Q: What surface of trimethylguanosine synthase does this 70-residue minibinder cover?

Target: MATPEKKSIVIDAFAGAGGNAIAFAQSTKWKRVYAIEKDPAILECAKHNAKIYGVEDKITWFQGDCFDILKNQLKDLAPYSVIFASPPWGGPGYRSNSVFNLSNMEPYSIETLYSEFSAFTTDMALFLPRTSDLRQLAALAKNGSKVMVMHYCMDGASKALCAYYGDLKFE

Starting binder: KILYYSLYEADKDDNEIRMIGKIAVDFDTGEVEVLDGNGNKEMAKKLTKAGKEILKTGKVFFPLFFFFFS

Here is the predicted structure of the unmutated complex.
């Protein structure tokens, strides 16, 4: 992931068991990693996992709602930060050959996620269903803004989709 | 509104990621531009078709690229 040069902080808005936050902490790219998780039991698992991987010193954890944490505890970091989010997608998903309507994500639609996150920074990376409606992702880009979608395959099968917004450097 | 779509293949065994192709899809004009076709005219045609499919359906039909995966 290419980021603006001044951005050395990554915020994992839906940290879960810590997989992505730990990966960011193992990378030499980020000076600071912040990880937010609402569920205290899951957060304790994430902290334990970070200790196992030897990166507990490199991650700052927050328990709570990511939108509240961004607006309050982290608000002054916005100029230096990129948001990463692997949000929940809701209940039973679409079949693999169907287009997934991102407005139906639960508990937060793609529109809610984008609106709340872009109030903090437009430099965000969203991990989304591999069948996501790409038209919806393009529609979120405001005023001539661009979206970059990286679609990863293995053995000819779609595996992962990441959408990148904001000031991205691609050469 | 422009969508930049990049398709990558990950090799599980060597942790290498290879770009298959890259396009720009303009949702205002309906135009598709191939930004990187790996120097292959057949890939460029398939990428153009994939961009038109994104405009129409919102997703890419992966069997279109079957012979270009490792």
């Amino acid at each position: 992931m290419a980021t603006p040069e001044k951005k050395s902080i990554v915020i994992d808005a839906f940290a879960g068991a810590g997989g992505n936050a730990i990966a960011f902490a193992q990378s030499t790219k980020w000076k600071r990693v912040y990880a937010i998780e609402k569920d205290p039991a899951i957060l304790e698992c994430a902290k334990h996992n970070a200790k196992i991987y030897g990166v507990e010193d490199k991650i700052t954890w927050f328990q709570g709602d990511c939108f509240d944490i961004l607006k309050n505890q982290l608000k002054d970091l916005a100029p230096y930060s990129v948001i990463f989010a692997s949000p929940p997608w809701g209940g039973p998903g679409y079949r693999s050959n169907s287009v997934f309507n991102l407005s139906n994500m639960e508990p937060y639609s793609i529109e809610t996620l984008y609106s709340e996150f872009s109030a903090f920074t437009t430099d965000m990376a969203l991990f989304l269903p591999r069948t996501s409606d790409l038209r919806q992702l393009a529609a979120l880009a405001k005023n001539g803004s661009k979206v970059m979608v990286m679609h990863y395959c293995m053995d000819g099968a779609s595996k992962a989709l990441c959408a990148y917004y904001g000031d991205l450097k691609f050469e | 509104k422009i969508l930049y779509y990049s398709l990558y293949e990950a090799d599980k065994d060597d942790n290498e990621i290879r770009m298959i192709g890259k396009i720009a899809v303009d949702f205002d004009t309906g135009e598709v531009e191939v930004l990187d076709g790996n120097g292959n005219k057949e890939m460029a045609k398939k990428l153009t078709k994939a961009g038109k499919e994104i405009l129409k359906t919102g997703k890419v039909f992966f069997p279109l690229f079957f012979f270009f995966f490792s």

A: It covers the target strand running from Val147 to Met154, which pairs with the binder's first strand, along with nearby loops and a helix bearing Leu134, Arg135 and Ala138. Residues numbered above 70 are the target's, and substitutions are always the binder's. All structures and outcomes here are computed, so they are plausible estimates rather than measurements.

Q: Does Tyr4Leu + Tyr5Ser + Thr57Asp make the binder less effective?

A: Yes, far less, by prediction, and no reliable pose emerges. On the binder's first strand, Tyr4 lies against target Lys146 and Met148, while Tyr5 covers Leu134 and Val149 and hydrogen-bonds to His151. Removing both rings probably costs much packing, though helix residue Thr57, whose backbone bonds to Arg135, changes too.

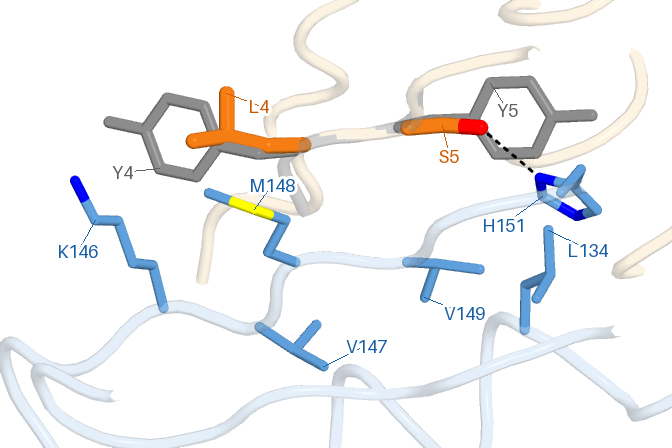
Tyr4Leu and Tyr5Ser near target Leu134, Met148 and His151, with old side chains gray, new ones orange and target residues blue. In every panel, a dashed line is a polar contact in that particular model; a bond that most other predictions lack is treated as absent in the text.

Q: Is Leu3Ile + Leu7Ala + Lys59Ser bad news for binding?

A: Yes, predicted binding falls. Ile3 keeps leucine's contacts with target Leu134, Val147 and Val149, but Ala7 hardly reaches His151. In a binder loop, Ser59 trades a hydrogen bond to Asn97 for one to Thr131. Thinner packing at position 7 may contribute.

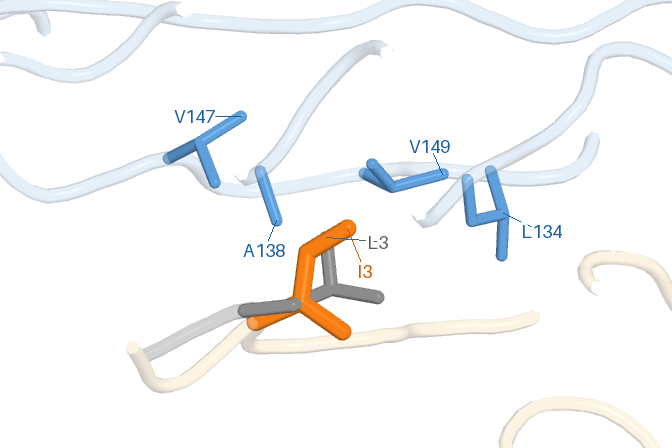
Leu3Ile beside target Leu134, Val147 and Val149.

Q: Should Ile2Thr + Tyr5Pro + Ser6Thr bind worse than the running best?

A: Yes, it is expected to, and the pose changes. Position 2 pairs with target Asp155 instead of Val147, Pro5 meets Met150 and Tyr152, and position 6 loses its bond to Val149. Proline lacks a backbone NH and suits strands poorly, so it may drive the rearrangement.

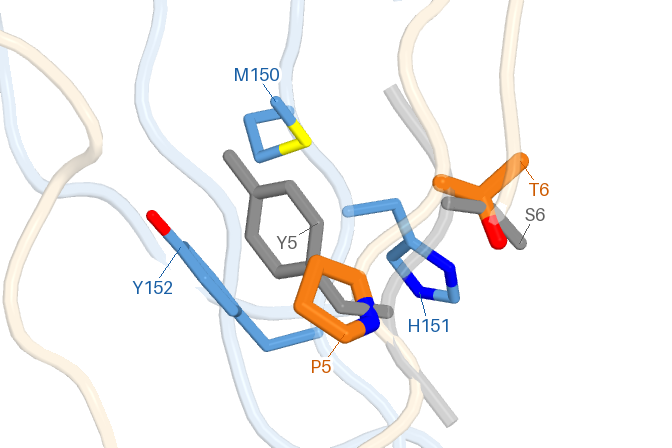
Tyr5Pro and Ser6Thr near target Met150, His151 and Tyr152, with the old binder laid onto the new pose.

Q: Tell me if Ser6Ala + Leu7Phe compromises binding.

A: Yes, severely in the prediction, leaving no trustworthy pose. Ser6 pairs with target Val149 and His151 through its backbone, which alanine could also do. Phenylalanine may be too bulky where Leu7 meets His151, but the effects cannot be separated.

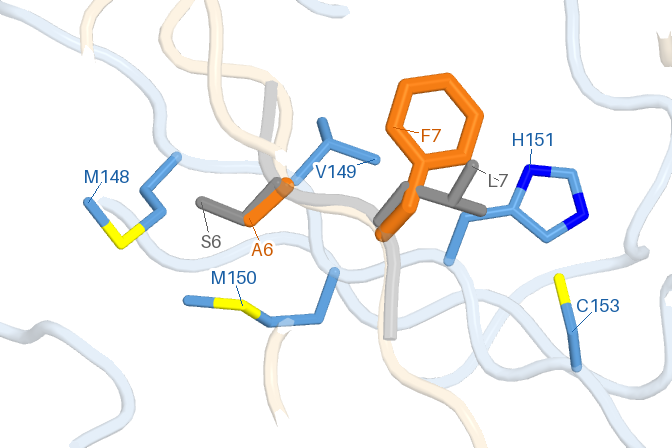
Ser6Ala and Leu7Phe near target Val149, His151 and Cys153.

Q: Does Lys1Ile + Tyr4Asp + Lys12Phe hurt binding?

A: Yes, modelled binding suffers. Asp4 keeps the strand pairing and adds a salt bridge to target Lys146, but offers Met148 less surface than a ring. Ile1 loses the hydrogen bond to Ala139, and loop residue 12 still touches Met154. The new charge pair apparently cannot cover the losses.

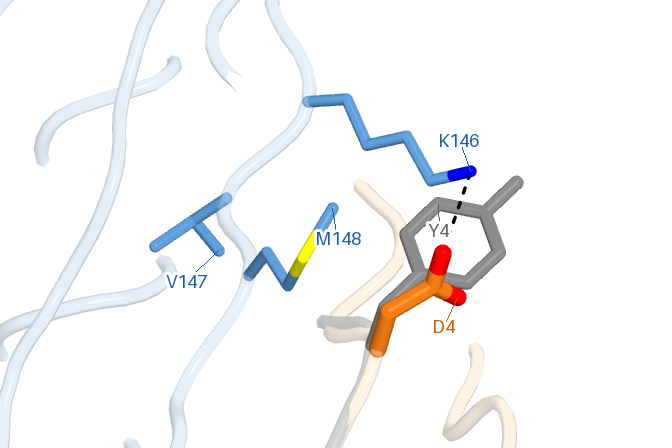
Tyr4Asp beside target Lys146, Val147 and Met148.

Q: Is binding lower or higher after Glu9Phe + Ala10Val + Phe27Tyr?

A: Lower, as computed. Phe9 only grazes the target, like the glutamate, Val10 adds packing against Tyr152 and Met154, and loop residue 27 stays on Arg135 and Ala138. These contacts do not explain the decline.

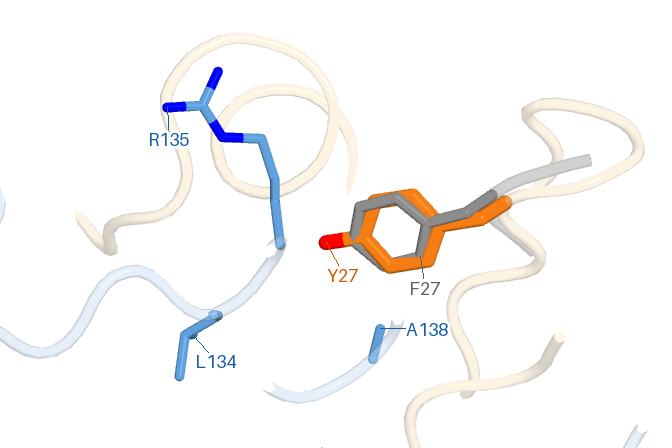
Phe27Tyr beside target Leu134, Arg135 and Ala138.

Q: Does Ile17Leu + Ile54Lys + Leu55His make the binder less effective?

A: Yes, the predicted loss is large, with no dependable pose. Ile17, on the binder's second strand, touches target Tyr152. In its first helix, Ile54 rests on Leu134 and Leu55 brushes Arg135. Putting a charge against greasy Leu134 is a plausible cause.

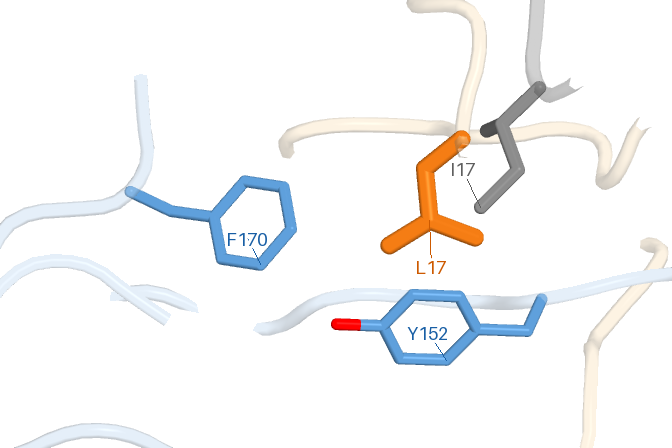
Ile17Leu near target Tyr152 and Phe170.

Q: Is Tyr4Arg + Lys12Trp + Lys22Leu bad news?

A: Yes, binding is predicted to weaken. Arg4 keeps its backbone pairing and contact with target Met148 but leaves Lys146, perhaps through charge repulsion. Trp12 scarcely reaches Met154, and second-strand residue 22 loses its faint contact with Phe170.

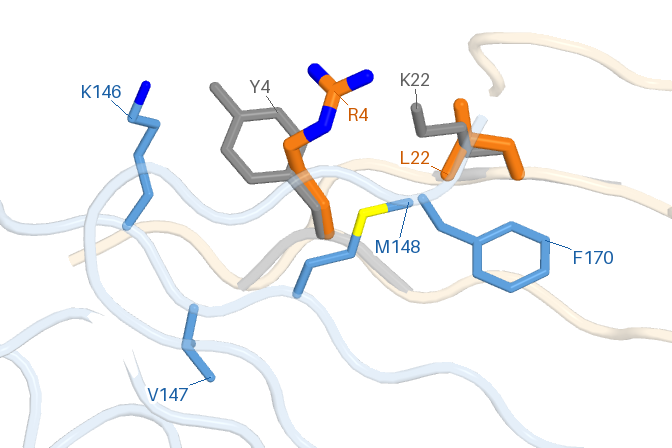
Tyr4Arg and Lys22Leu near target Lys146, Met148 and Phe170.

Q: Should Leu3Ala + Tyr8Lys + Glu9Tyr bind worse than the running best?

A: Yes, far worse by prediction, with no convincing pose. Alanine cannot fill Leu3's place among target Leu134, Val147 and Val149, and lysine lacks the ring Tyr8 lays on Met150 and Tyr152. Those losses probably matter more than replacing the peripheral Glu9.

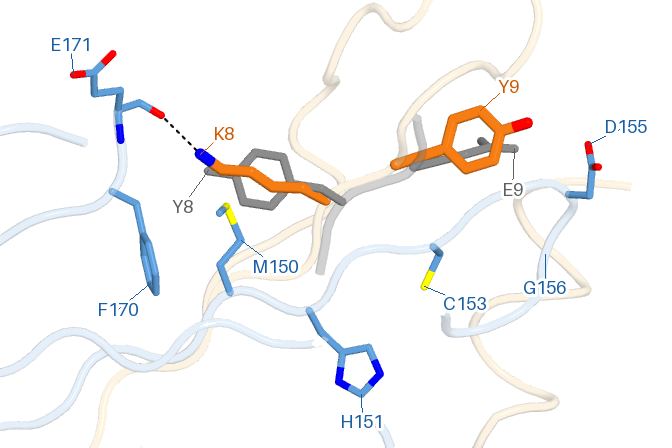
Tyr8Lys and Glu9Tyr near target Met150, His151, Cys153 and Asp155.

Q: Tell me if Glu9Met + Lys12Leu + Lys56Asp compromises binding.

A: It does in the model. Yet Met9 gains packing against target Cys153, Leu12 stays on Met154, and helix residue 56 keeps its backbone bond to Arg135. The contacts leave the cause unclear.

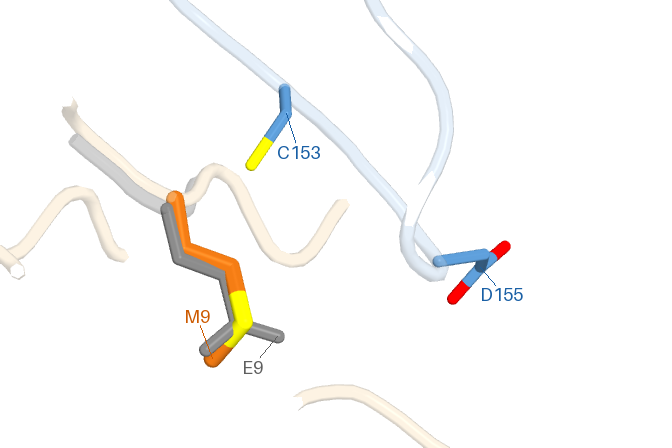
Glu9Met beside target Cys153 and Asp155.

Q: Does Ala10Gln + Ile17Val + Lys22Glu hurt binding?

A: No, predicted binding is essentially unchanged. Gln10 keeps its backbone bond to target Cys153 and adds contact with Met154, Val17 still reaches Tyr152, and Glu22 has no lasting contact. These positions seem tolerant. The starting binder remains the running best.

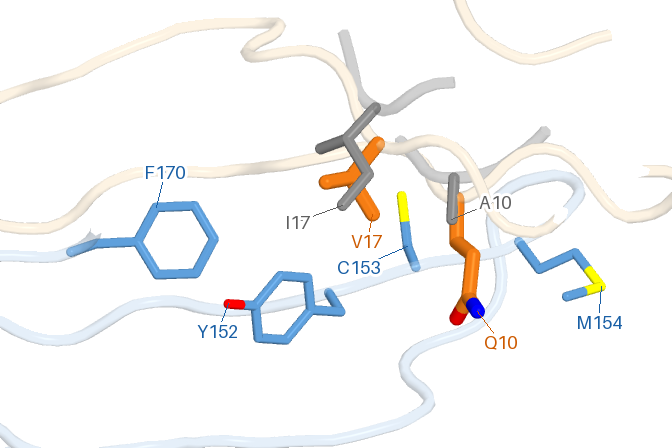
Ala10Gln and Ile17Val near target Tyr152, Cys153 and Met154.

Q: Is binding lower or higher after Glu9Asn + Ala10Lys + Phe62Gln?

A: Higher, by prediction, and this design becomes the running best. Where Glu9 only skimmed the target, Asn9 packs against Cys153 and hydrogen-bonds to the backbone of Asp155 and Gly156. Lys10 and Lys12 add backbone bonds to Asp155. Extending the pairing, with one less acid near Asp155, seems to outweigh losing Phe62's contacts from the binder's second helix to His151, Cys153 and Ser158.

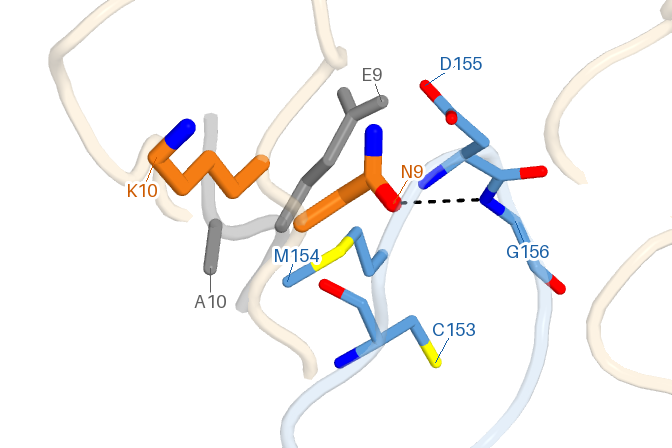
Glu9Asn and Ala10Lys beside target Cys153 through Gly156.

Q: Does Asp11His + Phe27Arg make that binder less effective?

A: Yes, it is predicted to. His11 removes a like-charge pairing with target Asp155, but Arg27 keeps only Ala138, giving up contact with Arg135, which may repel it. Binder Ile2 also loses its backbone bond to Val147.

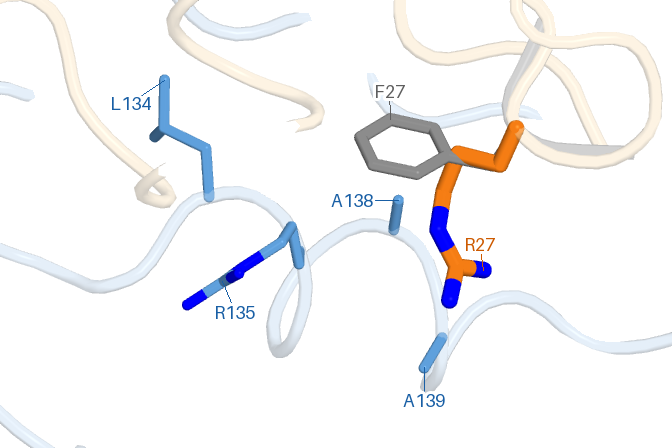
Phe27Arg beside target Arg135, Ala138 and Ala139.

Q: Is Leu3Phe + Leu7Glu bad news?

A: Yes, expected binding drops sharply. Phe3 touches the same hydrophobic residues as leucine, and Glu7 meets target His151 and Cys153. However, binder Ile2 unpairs from Val147 and Tyr8 leaves Tyr152. Extra bulk at position 3 or charge at 7 may disturb the strand.

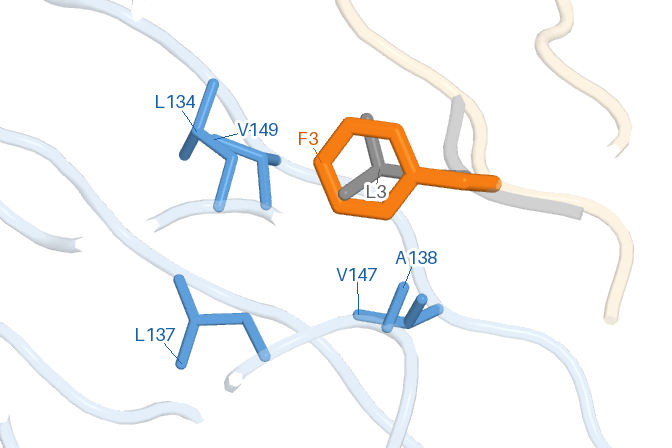
Leu3Phe among target Leu134, Ala138, Val147 and Val149.

Q: Should Leu7Phe + Lys12Ser + Phe69Ser bind worse than the running best?

A: Yes, much worse, as modelled. Phe7 still meets target His151, Ser12 swaps packing against Asp155 for another hydrogen bond, and position 69 lacks stable contact before and after. The contacts explain little. Both Leu7Phe designs fare very poorly, which suggests a cause without isolating it.

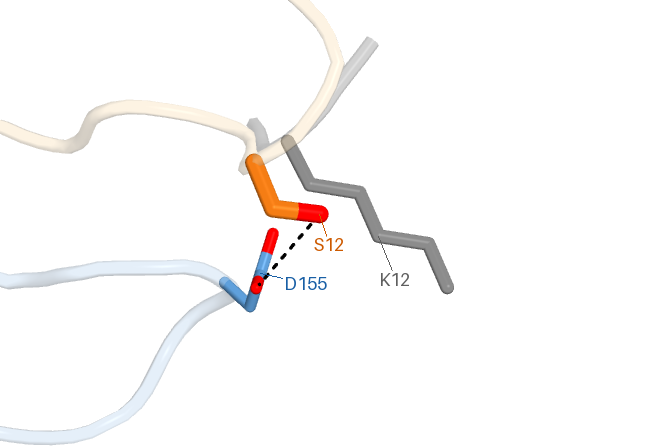
Lys12Ser beside target Asp155.

Q: Tell me if Leu7Ile + Asp11Ser + Pro63Arg compromises binding.

A: It doesn't; predicted binding strengthens, and these substitutions carry forward. Ser11 removes the negative charge beside target Asp155. Ile7 touches His151 more lightly than leucine, but branched side chains favor strands. Arg63 gives up proline's glancing contacts, while Phe65 in the same helix gains His151. Charge relief or better local structure could each contribute.

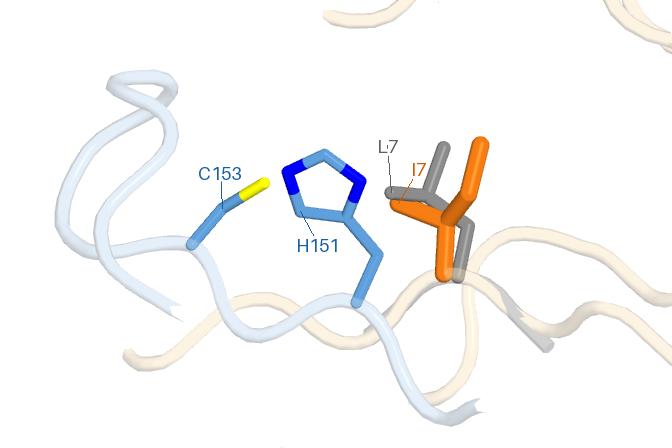
Leu7Ile beside target His151 and Cys153.

Q: Does Phe65Leu + Phe69Ile hurt binding?

A: No, it is predicted to help, giving a new running best. Leu65 keeps the contacts with target His151, Cys153 and Ser158, while position 69 shifts from Cys153 and Gly156 to Asp155 and Gly156. Binder Gln62 now bonds to Gly156's backbone, and Tyr8 regains Tyr152. Smaller side chains may let the second helix settle better.

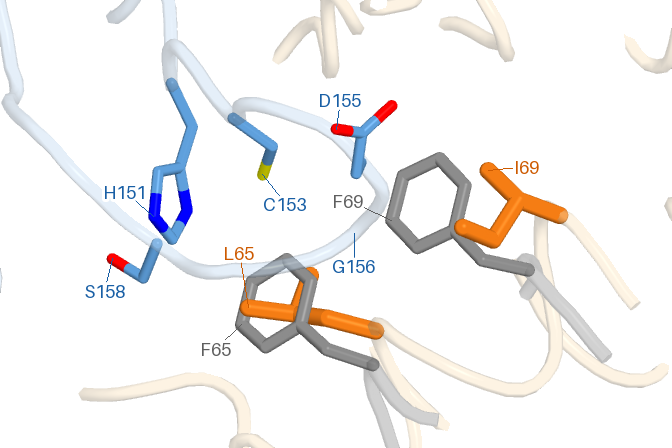
Phe65Leu and Phe69Ile near target His151, Cys153, Asp155, Gly156 and Ser158.

Q: Which design is best overall?

A: That one, combining Leu7Ile + Glu9Asn + Ala10Lys + Asp11Ser + Phe62Gln + Pro63Arg + Phe65Leu + Phe69Ile. It is predicted to bind far better than the start, with a confidently modelled interface.

Final binder: KILYYSIYNKSKDDNEIRMIGKIAVDFDTGEVEVLDGNGNKEMAKKLTKAGKEILKTGKVFQRLLFFFIS

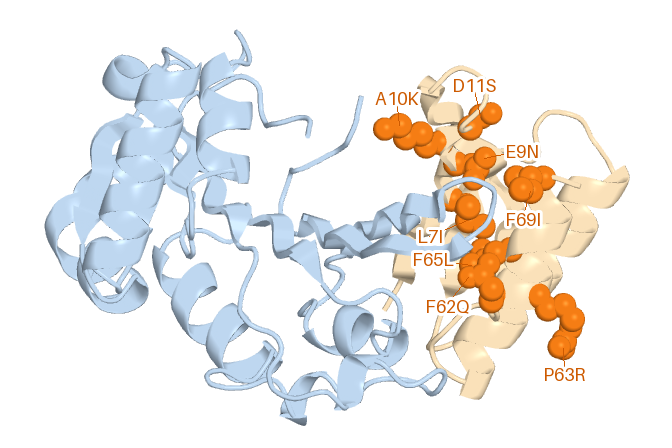
The final complex, with the target pale blue, the binder pale orange and side chains differing from the start as orange spheres.

Q: What does this target want from a binder?

A: The predictions favor a strand paired along target Val147 to Asp155. On it, they favor Leu3 against Leu134, Val147 and Val149, tyrosines at 4, 5 and 8, and leucine or isoleucine at 7. Near Asp155, they favor Asn9 for backbone hydrogen bonds, Lys10 and a neutral Ser11. Binder Phe27 and Ile54 supply hydrophobic cover for the target helix, while aliphatic residues at 65 and 69 suit the surface from His151 to Ser158.

They disfavor proline in the pairing strand, loss of its tyrosine rings, added bulk at 3 or 7, charge against Leu134, and like charges beside Lys146, Arg135 or Asp155. Because the substitutions come in groups, each single-position preference remains an inference.